Antibody Fv variants modelled against desulfoferrodoxin

The target was desulfoferrodoxin from Erysipelotrichales: MKWEMIKMHFYKNKNDNFFLQFDEEVQDSEELLHVLVEKHEGDETKHQPIITKEKQQVKVKVGDVMHPMTQEHHISMIFLKTKQGGQYKMLSYLDTPIVTFELSEDDEALEVYGYCNLHGLWKEVA

The starting Fv, numbered sequentially along each chain, was: VH: QITLKESGPTLVKPTQTLTLTCTFSGFSVSTPNMTASWIRQPPGKALEWLALIAFDDEKLNNPSLKSRLTVTKDTSKNQVVLTMTNMDPVDTATYYCARHEHAPTFGYWGQGTLVTVSS VL: DIQMTQSPSSLSTSVGDRVTITCRASQGFMGALAWYQQKPGKAPKLLIYETSKLQSGVASRFSGSGSGTDFTFTISSLQPEDVATYFCQQYAEHPLTFGQGTKLEIK

The predicted pose of the binder on its target:
């Protein structure tokens, strides 16, 4: 099975540690909760990742209106799935919600995820 | 009215330690999501960001000066303090404290204090 | 580190003229750019953040634009009180870095 066809499932525990599960879902429990991609209207302007590709670089900003970065409300992770694998950057509230990813020559960006600690996981197709 | 004011020595000798204090009025250094930075400007040159400290004591130093800089906060005096060790004539600059606004951009600045380092 | 380079280093023009100043970044980034005005002996004043958003209380003749590595600051109609040094700041990543400045004078 090609990596690019493998589904990714995000989970977190009670301590906000992230876990990736590939292909098959794990059942929710008190210790491990599935983080589903949000489909909410009205929050998209601040949460939907904006992707720009230039040569071997994938640049990401969360969102069209730059998301707030405060201790209690911020983007804490940006994840890039590519044809050959994945990359991520963890962010603190002291950072700007902007990341540049470098790709190897034959790689290709597929989708980007941004996680808001209050408003959940958001995805954009590259 | 929000104001910031730098205070400390204006002349130091090479190898000495500089201590600068920034006093805040009109808001508390413990205000949720308050972050303050120290920034310097050598005469006729670009501004250089030195360090930040946040309301919850998170800190970050410019990597180029990391071991020389200590930033602390005194909530009882509503102050932020910069300590910079092993001063050299190239460190001659106007030193500013600033409060972050719109993420790490600086909407509030002190008036600055010129520190001259000479033998 | 992201280095910011401004051009021109100085500029002399007439009241009422359109002024354009540019910053070029050593690495591209999306939107995390600010512009400041600094008068002699004074602290900088924030004019623009997020490339194009006007700081509260700043005159509408000031504007900003740009993307990637190239960012532009514009004064639509120069006023006498706009004589100052102008510089950009990136905040896409730490350490925060500033352009070297553009000194603006009136002929």

All structures and effects on binding described here were computed, not measured.

The first mutant, with aspartate in place of heavy-chain Asn33, was predicted to bind about as tightly as the starting design. Like asparagine, aspartate rested against target Thr70 and hydrogen-bonded to the Gln71 backbone. The bond to target Glu72 disappeared at no evident net cost, and the starting design remained the incumbent.

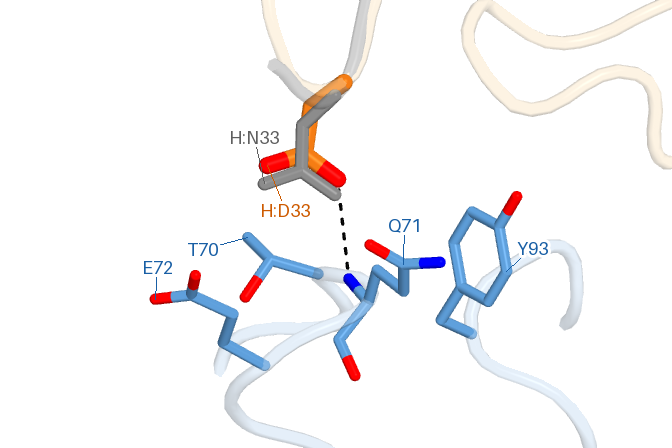
Aspartate (orange) in place of heavy-chain Asn33 (gray), with target Thr70, Gln71, Glu72 and Tyr93 (blue). In every panel, a dashed line is a polar contact in that particular model; the text goes by what most predictions agree on, which may be fewer bonds.

Tryptophan in place of light-chain Glu50 was disfavored by the calculation and was dropped. Glutamate had lain against target Met66, whereas tryptophan could not be placed reliably. The indole may have been too bulky, although the uncertain geometry left the cause open.

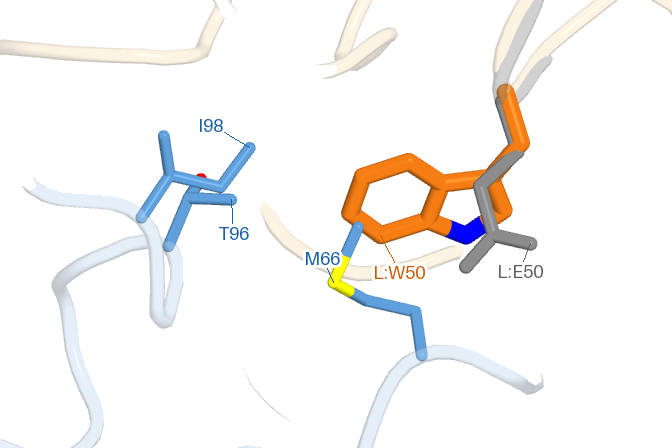
Tryptophan in place of light-chain Glu50, with target Met66, Thr96 and Ile98.

A mutant combining arginine in place of heavy-chain Leu60 with isoleucine in place of heavy-chain Ala103 was predicted to bind far more tightly and became the incumbent. Neither original residue had engaged the target consistently, nor did the new isoleucine. Arginine, however, formed a hydrogen bond to target Ser92 and a salt bridge with Asp95, while light-chain His94 lost its bond to the backbone of target Leu94. A long cationic side chain reaching an acidic loop residue offered a plausible explanation, but neither replacement was tested alone.

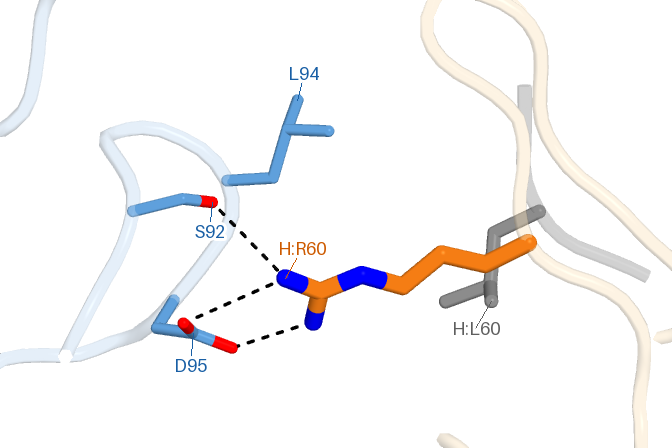
Arginine in place of heavy-chain Leu60, with target Ser92, Leu94 and Asp95.

Asparagine in place of heavy-chain Pro104, in CDR-H3, was favored by the calculation and carried forward. Proline had only grazed target Leu94 and Thr96, whereas asparagine hydrogen-bonded to the Leu94 backbone and to Thr96. Heavy-chain Ile103 also settled against target Met69, although heavy-chain Thr35 lost its packing with target Leu94. The benefit probably came from polar bonds that proline could not supply, perhaps helped by a less constrained loop.

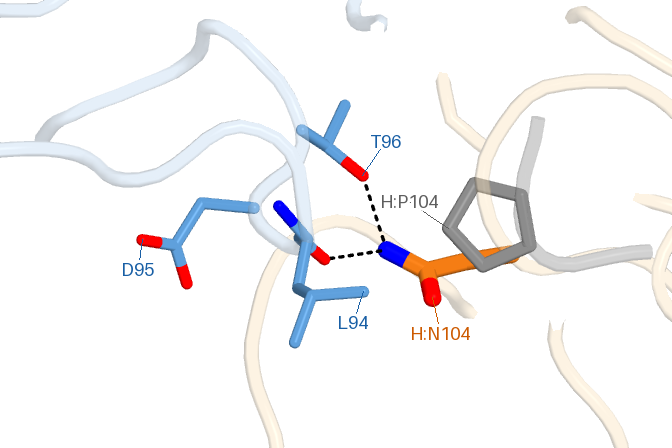
Asparagine in place of heavy-chain Pro104, with target Leu94, Asp95 and Thr96.

With isoleucine in place of light-chain Phe29, predicted binding was tighter, and this mutant became the incumbent. Phenylalanine had made no persistent target contact, and isoleucine only brushed target Ile98. Among its CDR-L1 neighbors, however, Gln27 and the Gly28 backbone gained hydrogen bonds to target Lys59, and Met30 gained packing against target Ile98. The effect therefore seemed indirect, with the smaller side chain letting the loop sit better on the target's strands.

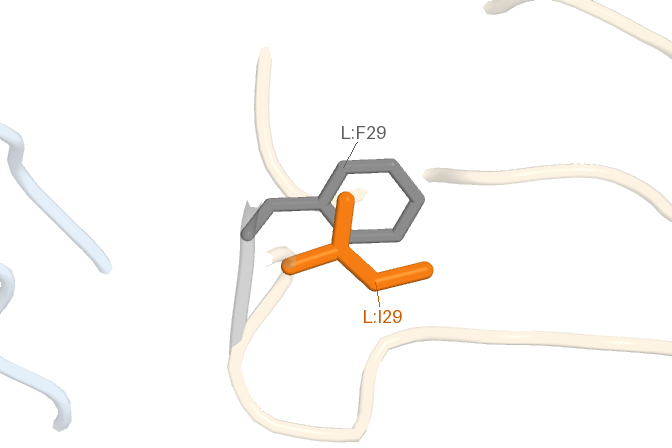
Isoleucine in place of light-chain Phe29, with no target residue near enough to be drawn.

Tryptophan in place of heavy-chain Phe55, together with arginine in place of light-chain His94, left predicted binding about the same. Tryptophan kept the packing on target Gln71 and exchanged packing on Tyr93 for a hydrogen bond. Arginine bonded to the backbone of target Leu94 and formed a salt bridge with Asp95, residues that histidine had scarcely reached. Meanwhile, heavy-chain Arg60 lost its own bridge to that aspartate, and heavy-chain Asp56 lost its bond to target Gln71. Gains and losses appeared to cancel, and neither replacement was kept.

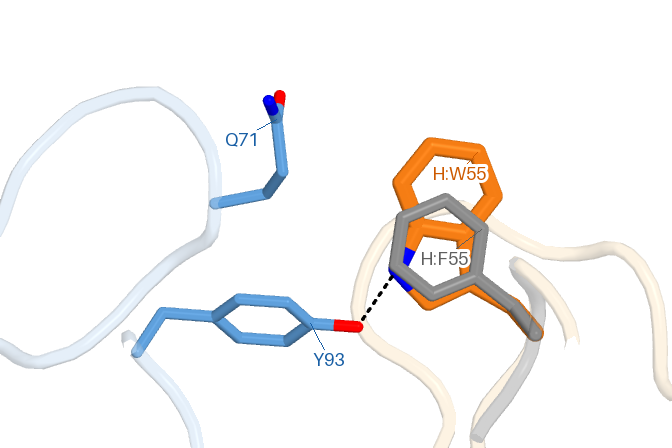
Tryptophan in place of heavy-chain Phe55, with target Gln71 and Tyr93.

The mutant carrying tyrosine in place of heavy-chain Asn104 was predicted to bind more weakly than the incumbent. Tyrosine preserved the bond to the target Leu94 backbone and packed against Leu94 and Asp95, but gave up the bond to Thr96. Heavy-chain Ile103 also lost its packing against target Met69 and Thr96, suggesting that the large ring disturbed a fit that the compact amide allowed. Asparagine was retained.

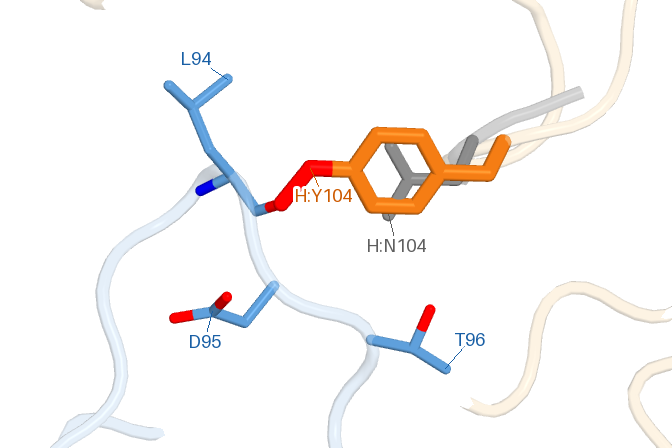
Tyrosine in place of heavy-chain Asn104, with target Leu94, Asp95 and Thr96.

Lysine in place of light-chain Gly28 was neither favored nor disfavored by the calculation. The glycine backbone had bonded to target Glu54 and Lys59. Lysine kept the latter bond, traded the former for a salt bridge, and lay along target Thr52 and Lys59. The cost of desolvating and ordering a flexible charged side chain may have offset these contacts, and glycine stayed.

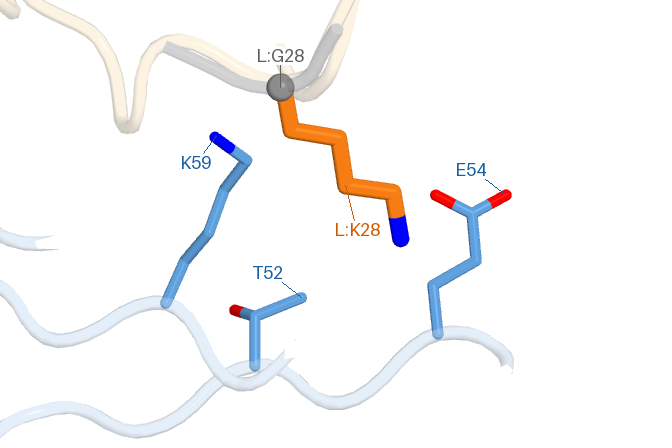
Lysine in place of light-chain Gly28, with target Thr52, Glu54 and Lys59.

Valine in place of heavy-chain Thr35 made no appreciable difference to predicted binding. Exchanging a hydroxyl for a methyl group turned a marginal contact with target Leu94 into nonpolar packing, but this was not enough to displace the incumbent.

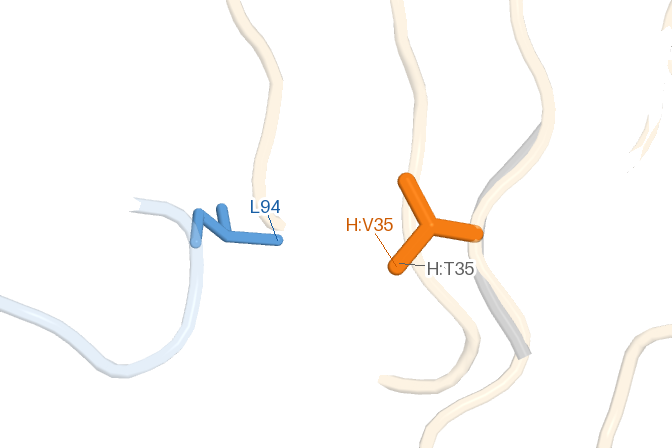
Valine in place of heavy-chain Thr35, with target Leu94.

Arginine in place of heavy-chain Glu58 was computed to be roughly neutral and was not adopted. Arginine leaned on target Tyr93 and Leu94, which glutamate had only skimmed, while light-chain Glu50 lost its packing with target Met66. Neither side chain at heavy-chain position 58 formed a salt bridge with the target, which may explain why reversing the charge mattered little.

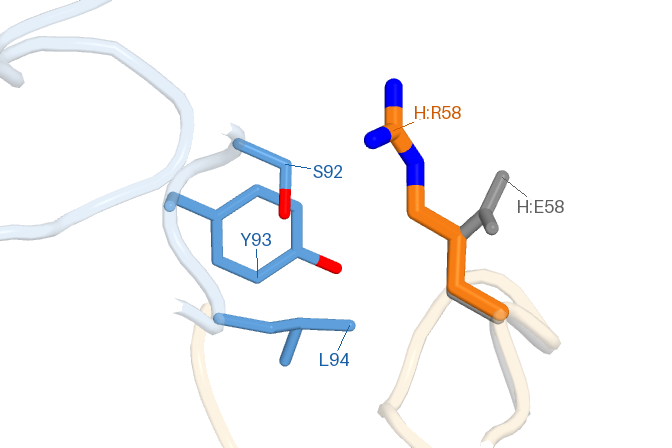
Arginine in place of heavy-chain Glu58, with target Ser92, Tyr93 and Leu94.

A mutant with tyrosine in place of heavy-chain Phe55 was predicted to bind much like the incumbent. Both rings packed against target Gln71 and Tyr93, and the added hydroxyl found no hydrogen-bond partner on the target. Light-chain Glu50 again ceased to rest on target Met66. Phenylalanine was kept.

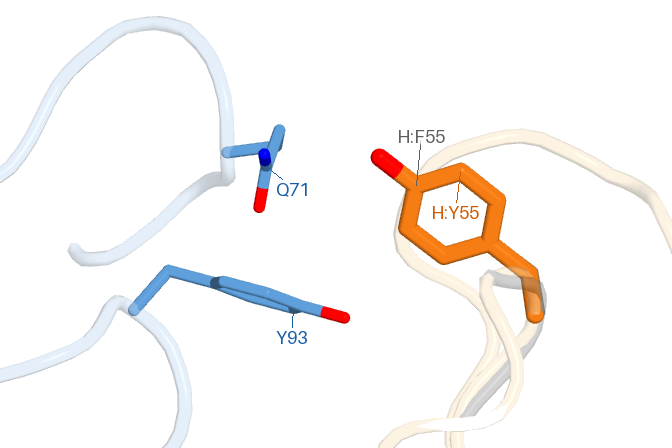
Tyrosine in place of heavy-chain Phe55, with target Gln71 and Tyr93.

Alanine in place of light-chain Gly28 left computed affinity essentially unchanged and was set aside. It kept the backbone bond to target Lys59 and added packing there. This possibly balanced the loss of the bond to target Glu54 and of the packing between light-chain Glu50 and target Met66.

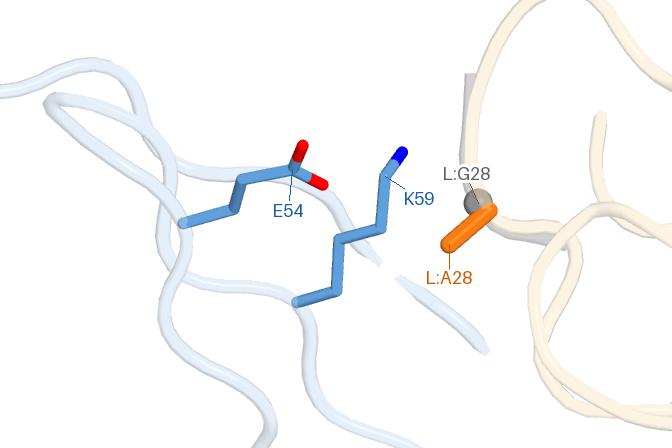
Alanine in place of light-chain Gly28, with target Glu54 and Lys59.

For phenylalanine in place of light-chain Tyr91, the calculation showed no clear preference, so tyrosine remained. The hydrogen bond to target Thr96 came from the binder's backbone and survived removal of the hydroxyl. New packing against target Met66 and Thr96 brought no evident advantage.

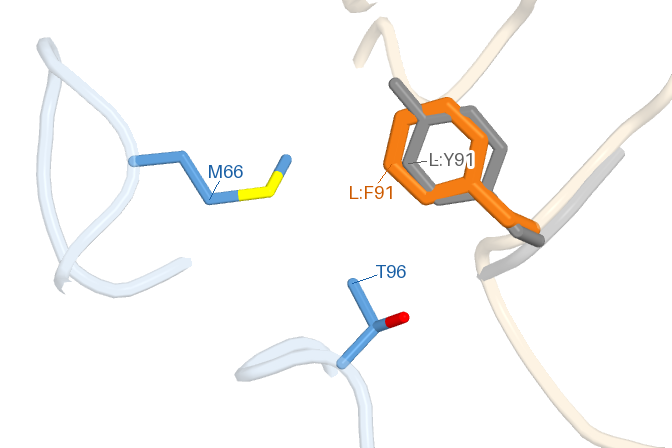
Phenylalanine in place of light-chain Tyr91, with target Met66 and Thr96.

Phenylalanine in place of heavy-chain Leu52 gave predicted binding on a par with the incumbent's and was not carried forward. Leucine had made only glancing contact with target Leu94, whereas both the ring and heavy-chain Ala54 now packed against it. Light-chain Glu50 lost its packing on target Met66, perhaps offsetting the gain.

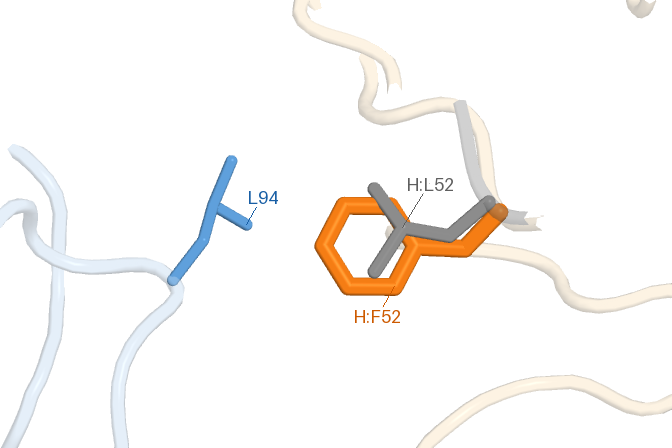
Phenylalanine in place of heavy-chain Leu52, with target Leu94.

The best design overall was the fifth mutant, which carried heavy-chain Arg60, Ile103 and Asn104 and light-chain Ile29. It was predicted to bind far more tightly than the starting design, and its interface was modelled with confidence.

Its sequence was: VH: QITLKESGPTLVKPTQTLTLTCTFSGFSVSTPNMTASWIRQPPGKALEWLALIAFDDEKRNNPSLKSRLTVTKDTSKNQVVLTMTNMDPVDTATYYCARHEHINTFGYWGQGTLVTVSS VL: DIQMTQSPSSLSTSVGDRVTITCRASQGIMGALAWYQQKPGKAPKLLIYETSKLQSGVASRFSGSGSGTDFTFTISSLQPEDVATYFCQQYAEHPLTFGQGTKLEIK

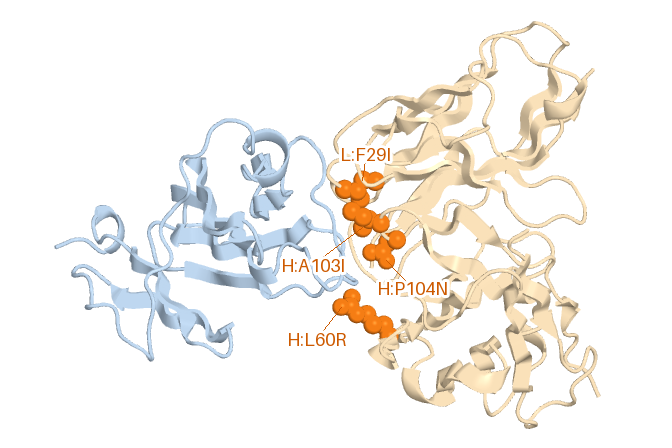
The whole final complex, with the target in pale blue, the binder in pale orange and side chains differing from the start as orange spheres.

Taken together, the predictions favored well-placed polar partners for the target loop from Ser92 to Thr96. At heavy-chain position 104, a compact amide bonding to target Leu94 and Thr96 was preferred to proline or tyrosine. Heavy-chain Arg60 and Ile103 were favored as a pair, the first providing a long cation for target Ser92 and Asp95, and the second ultimately providing nonpolar packing for target Met66, Met69 and Thr96. At light-chain position 29, isoleucine was preferred to phenylalanine, apparently helping light-chain Gln27, Gly28 and Met30 engage the strands around target Lys59 and Ile98.

Elsewhere in the modelled interface, the polar heavy-chain residues Asn33 and Asp56 and an aromatic ring at heavy-chain position 55 covered target Thr70 to Glu72 and Tyr93, while the backbone of light-chain residue 91 bonded to target Thr96. The predictions argued against tryptophan at light-chain position 50 and tyrosine at heavy-chain position 104. They gave no clear reward for extra packing around target Leu94, or for new salt bridges that came at the expense of existing bonds.